# Tuning a minibinder against ribosomal protein bL21

The surface this binder covered on bL21, a protein of the large ribosomal subunit from Chloroflexota, consisted of beta strands and neighboring loops. It offered a patch of hydrophobic side chains, charged residues nearby, and a stretch of backbone available for hydrogen bonding.

Target sequence: MKKDLYAIIETGGKQYKVSPGDKVEVDFLNVGNGKDVELEKVLFIADSGDQIIGKPVVEKAKVTATCLEESKGEKVIVFKYKNKVRYRRKKGHRQLFSKLEIRDIIKPDGKAMSKPKKAKATAGGNS

Starting binder, 65 residues: EEYYNILPEELIFYAIAFMRMYIEEGDFSSYRSFFKKGLEMRVEGDYLYVRYKGKRYRLKIASSQ

The binder's first helix lay over target Ile8, Leu43 and Phe44, while its third strand paired with the backbone of target Ile53. Each variant was compared with the template, the best design up to that point. All structures and outcomes here were computed, and none was confirmed by experiment.

## L7V + M19S + L59K

This variant was far less likely to bind, by the model, which could no longer place it reliably. Binder Leu7 had made a backbone hydrogen bond to target Gln51, Met19 had rested against target Ile53 and Lys55, and Leu59 against target Phe44 and Gln51. Putting polar residues at 19 and 59 probably cost hydrophobic cover.

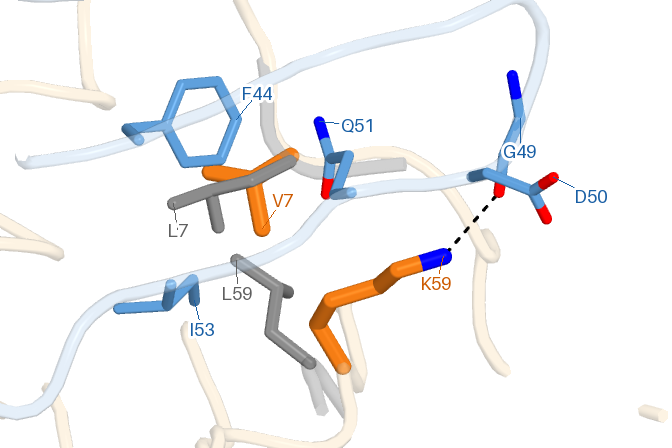
L59K and L7V near target Phe44, Gln51 and Ile53, with old side chains in gray, new ones in orange and target residues in blue. These views use one predicted model apiece and draw its polar contacts as dashes; the text follows the consensus of the predictions, so the two can differ.

## E2P + F18Y

Predicted affinity stayed about the same. Neither binder position, one in the opening loop and one in the first helix, made a lasting contact with the target before or after.

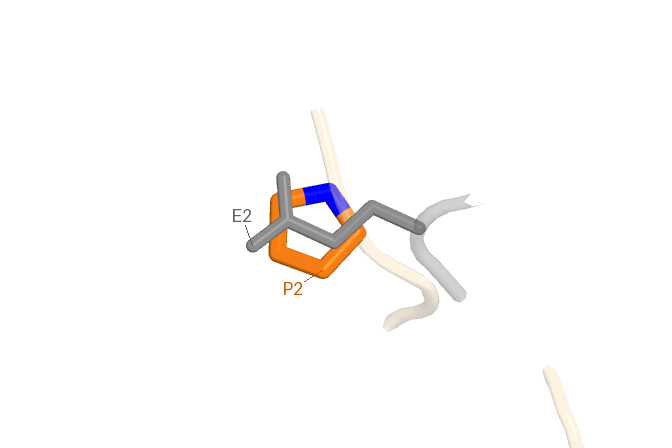
E2P, with no target residue close enough to be drawn.

## F13L + I23Y + A62I

Computed binding was essentially unchanged. In the binder's helix, Leu13 kept target Gln15 but lost Ile8, and Tyr23 kept target Lys55 but lost Pro56. In the tail, Ile62 preserved the backbone bond to target Ile53 and reached Ile52 and Pro108 as well as Val58. Gains and losses may have cancelled.

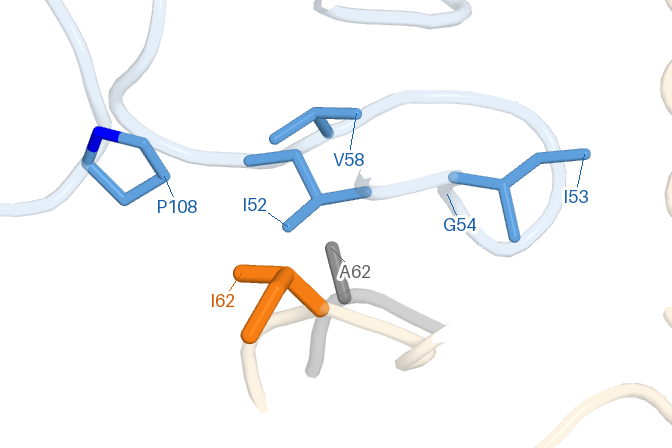
A62I beside target Ile52, Ile53, Val58 and Pro108.

## I12V + L59I

This pair was predicted to bind more tightly and became the template. The smaller Val12 in the binder's helix stayed on target Phe44 and let go of Tyr6. On the third strand, Ile59 kept target Gln51 and traded Phe44 for Ile53. Beta-branched residues suit strands, so isoleucine may have settled better there, though neither replacement was tested alone.

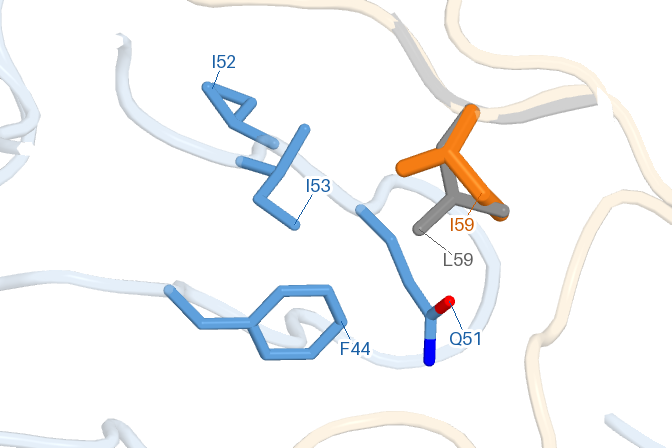
L59I near target Phe44, Gln51 and Ile53, with the old binder laid onto the new pose.

## L7M + L48F + K60F

The model saw no real difference in binding. Binder Met7 added contact with target Phe44 and kept its bond to Gln51, while Phe48 met target Ile53 as leucine had. Binder Phe60 retained the backbone pairing with Ile53, an interaction that does not require a particular side chain.

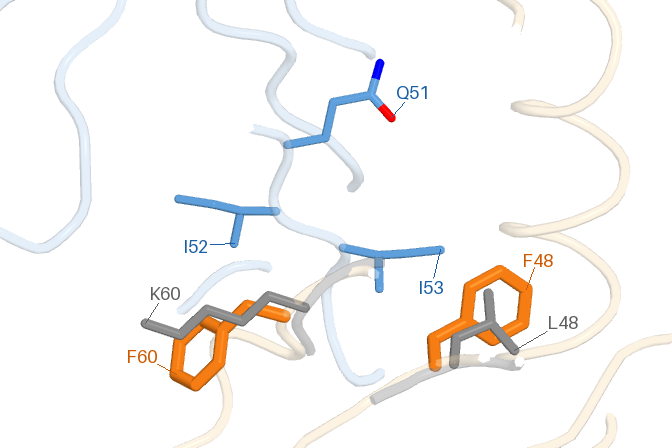
K60F and L48F alongside target Gln51, Ile52 and Ile53.

## I59E + A62E

Computed binding went down. Binder Glu59 still touched target Gln51 but lost Ile53, a hydrophobic partner poorly suited to a carboxylate. Binder Glu62 kept its backbone bond and spread over target Ile52, Val58 and Pro108, much as isoleucine had. Placing charge against these nonpolar groups was a likely cost.

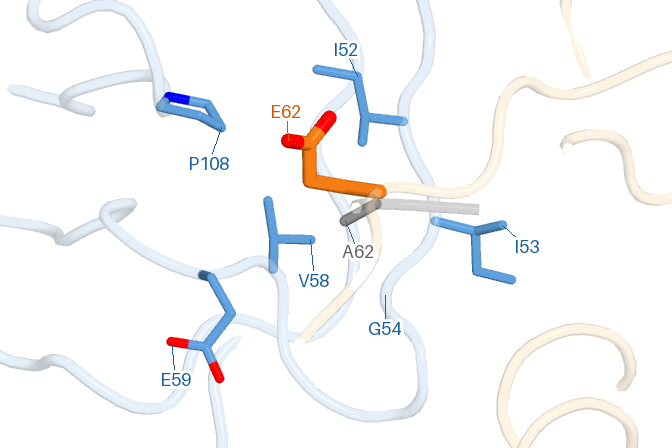
A62E among target Ile52, Val58, Glu59 and Pro108.

## F13Q + I16W + R20S

Predicted affinity was much lower. All three replacements fell on the binder helix's contact face. Gln13 gave up target Ile8 and Gln15, and the bulky Trp16 met target Gln15 and Leu43 but lost Ile8 and Phe44. Ser20 could not replace arginine's salt bridge to target Glu10. The helix thus shed both hydrophobic contact and a charge pair.

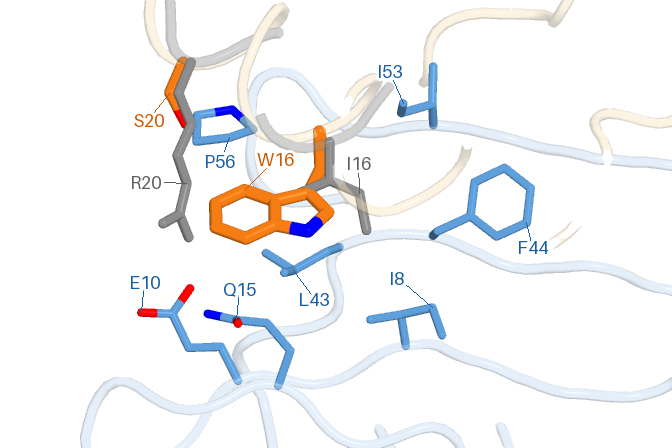
I16W and R20S facing target Ile8, Glu10, Gln15, Leu43 and Phe44.

## I23A + K60R + I61V

Computed binding went up, and this variant took over as the template. Binder Arg60 kept the backbone pairing with target Ile53 and added a salt bridge to Asp50, which lysine had not made. The other replacements trimmed the binder: Ala23 only grazed target Lys55 and Pro56, and Val61 kept Lys55 while leaving Ile53. The new charge pair was a plausible contributor, although reduced crowding could also have helped.

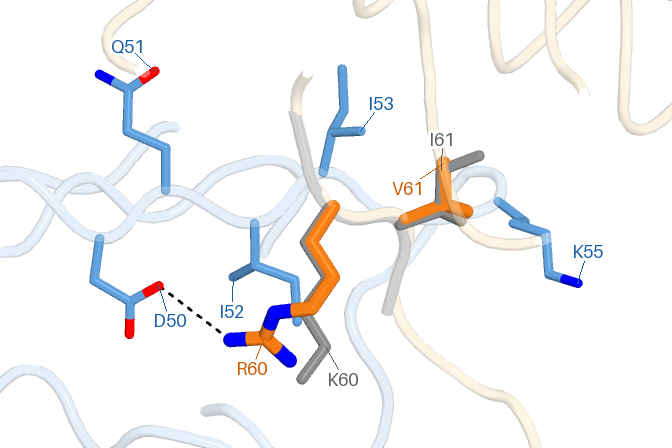
K60R and I61V near target Asp50, Ile53 and Lys55.

## A15Y + Y22Q

The variant was predicted to bind far more weakly. Where binder Ala15 had just brushed target Ile53, tyrosine lay against it and hydrogen bonded to the Gly54 backbone. However, Gln22 lost the contact that binder Tyr22 had made with target Lys55. Elsewhere, binder Asn5, Glu9 and Ile16 lost interactions with target Gly49, Lys17 and Phe44, respectively, suggesting that the larger residue at 15 had nudged the helix aside.

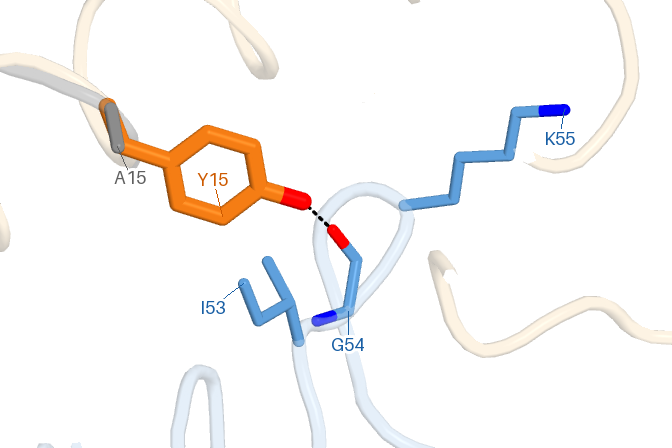
A15Y next to target Ile53, Gly54 and Lys55.

## E9W + I59S

Predicted affinity fell. Binder Trp9 found target Tyr6, but the salt bridge from Glu9 to target Lys17 was gone. Ser59 on the binder's strand only skimmed target Gln51 and Ile53, probably being too small and polar to cover them. Binder Asn5 also lost its hydrogen bond to target Gly49.

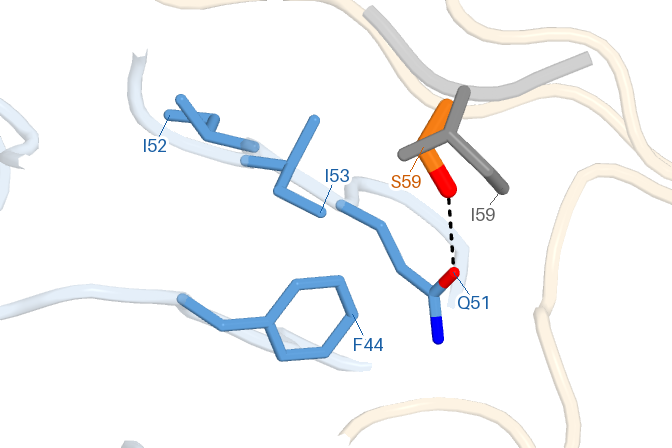
I59S opposite target Phe44, Gln51 and Ile53.

## A23L + R60K + V61I

By the model, this variant was less likely to bind. Binder Leu23 made fuller contact with target Lys55 and Pro56, and Ile61 met Lys55 as valine had. Lys60 kept the backbone pairing but dropped the salt bridge to target Asp50. Arginine's broader, farther-reaching charged group may have suited that partner better, though the added bulk could also have mattered.

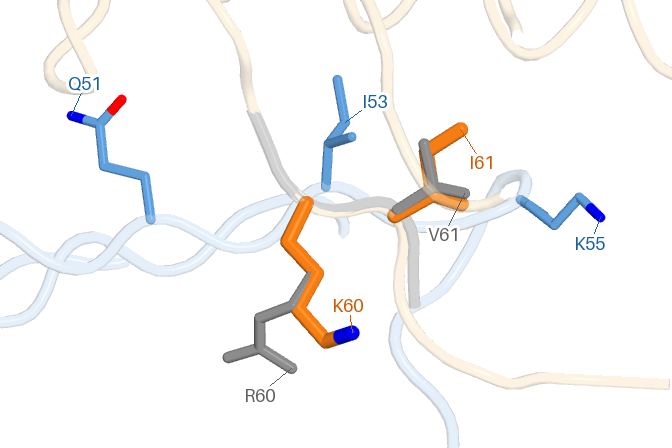
R60K and V61I near target Gln51, Ile53 and Lys55, with the old binder laid onto the new pose.

## L7A + Y22L

Weaker binding was predicted for this pair. Binder Ala7 still made the backbone bond to target Gln51, but nearby Asn5 lost its bond to target Gly49. Leu22, like glutamine before it, failed to hold target Lys55. An aromatic ring can lie along a lysine's long side chain, which may explain why tyrosine managed it.

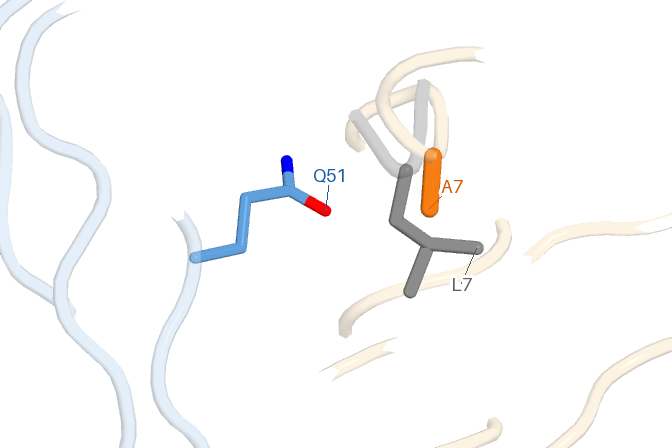
L7A beside target Gln51.

## F28Y + K36R + V61I

Computed binding held about level. Binder loop positions 28 and 36 had no stable target contact in either form, and Ile61 touched target Lys55 just as valine did. This suggested that positions 23 and 60, more than 61, lay behind the earlier shifts involving all three.

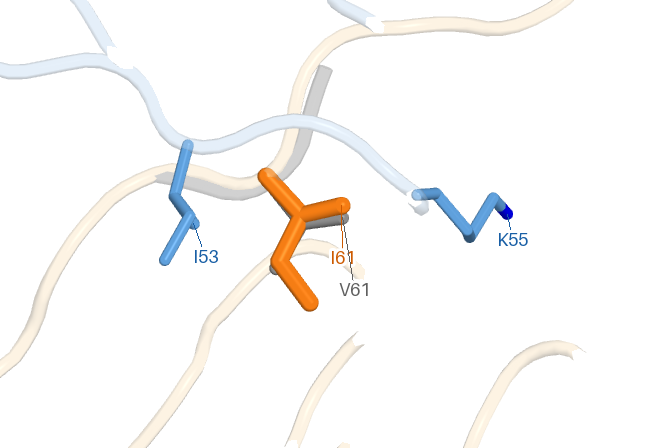
V61I near target Ile53 and Lys55, with the old binder laid onto the new pose.

## L7N + V12I + M19Q

Predicted affinity dropped sharply. Binder Asn7 lost the backbone bond to target Gln51, and the neighboring loop residues changed partners. Ile12 stayed on target Phe44. Binder Gln19 gained a hydrogen bond to the target's Gly54 backbone but lost methionine's contact with Lys55. The new bond evidently did not make up for the other changes.

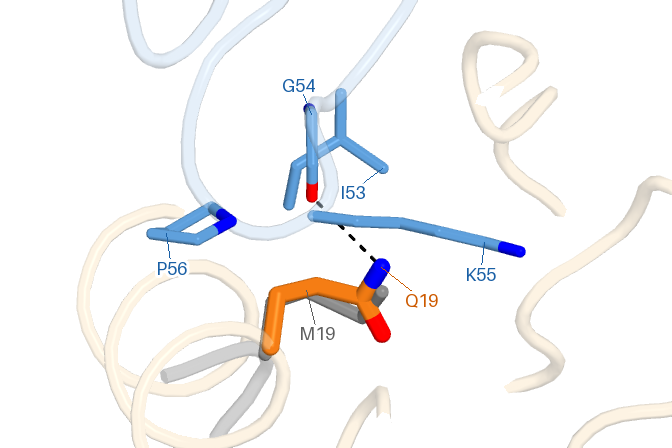
M19Q against target Ile53, Gly54, Lys55 and Pro56.

## E9G + F13Y + L48K

This combination was much less likely to bind, according to the model. Binder Gly9 removed the salt bridge to target Lys17, and glycine also tends to destabilize helices. Tyr13 lost target Ile8 and scarcely reached Gln15. Binder Lys48 still touched target Ile53, but brought a charge to a hydrophobic spot. Any of these could have contributed.

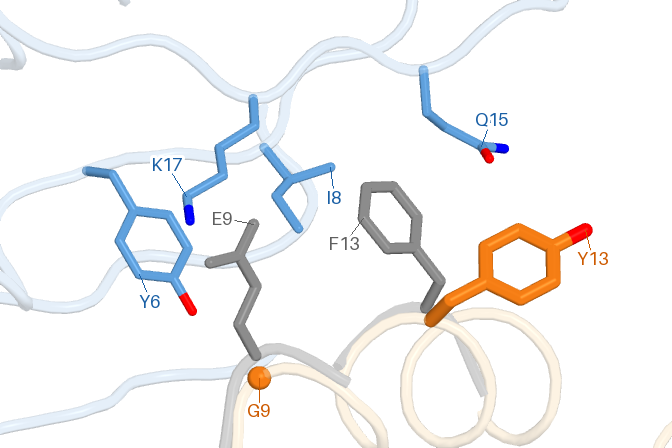
F13Y and E9G near target Tyr6, Ile8, Gln15 and Lys17.

## L7F + V12A

Computed binding declined. Binder Phe7 lay against target Phe44 and Gln51 but lost its backbone bond to the latter. The loop rearranged: binder Asn5 switched its hydrogen bond from target Gly49 to Gln51, and Ile6 lost contact with both. Binder Ala12 still reached Phe44, presumably covering less of it than valine had.

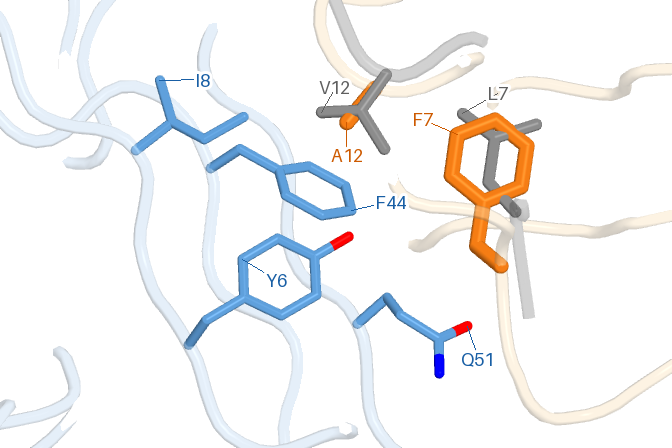
V12A and L7F near target Tyr6, Ile8, Phe44 and Gln51.

## The final design

The best design overall carried I12V + L59I together with I23A + K60R + I61V. It was predicted to bind much more tightly than the starting binder, and the model was confident of its interface.

Final sequence: EEYYNILPEELVFYAIAFMRMYAEEGDFSSYRSFFKKGLEMRVEGDYLYVRYKGKRYRIRVASSQ

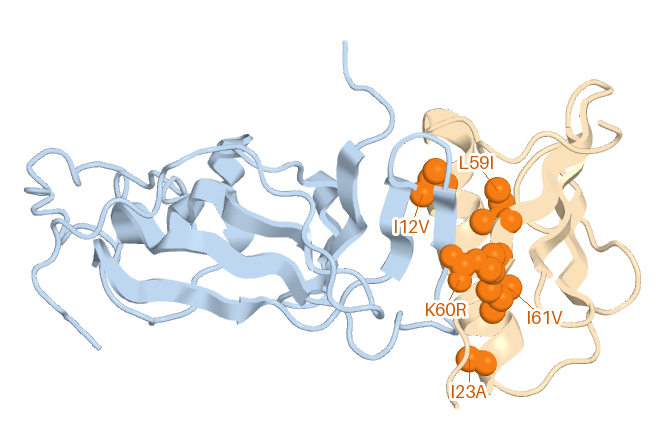
The whole final complex, with the target in pale blue, the binder in pale orange and side chains that differ from the start as orange spheres.

## What this target wants from a binder

The predictions favored a hydrophobic core of moderately sized side chains, although replacements always came in groups, so single-position preferences remain inferences. On the binder's helix, that meant Val12 on target Phe44, Phe13 on Ile8 and Gln15, Ile16 on Ile8, Leu43 and Phe44, and Met19 along Ile53 to Lys55. On the strands, it meant nonpolar residues at 48 and 59 against target Ile53, with isoleucine preferred at 59.

Around that core, the favored design paired binder Glu9 with target Lys17, Arg20 with Glu10, and Arg60 with Asp50. Binder Tyr22 and Val61 met target Lys55, and alanine sufficed at 23. Backbone hydrogen bonds ran from binder positions 60 and 62 to target Ile53 and from position 7 to Gln51, where leucine or methionine fitted. Binder Asn5 also bonded to the backbone of target Gly49.

The predictions argued against polar or charged residues at binder positions 13, 19, 48 and 59, large aromatics at 15 and 16, and replacements that broke the salt bridges or unsettled the opening loop. Extra contacts alone did not reliably raise predicted affinity.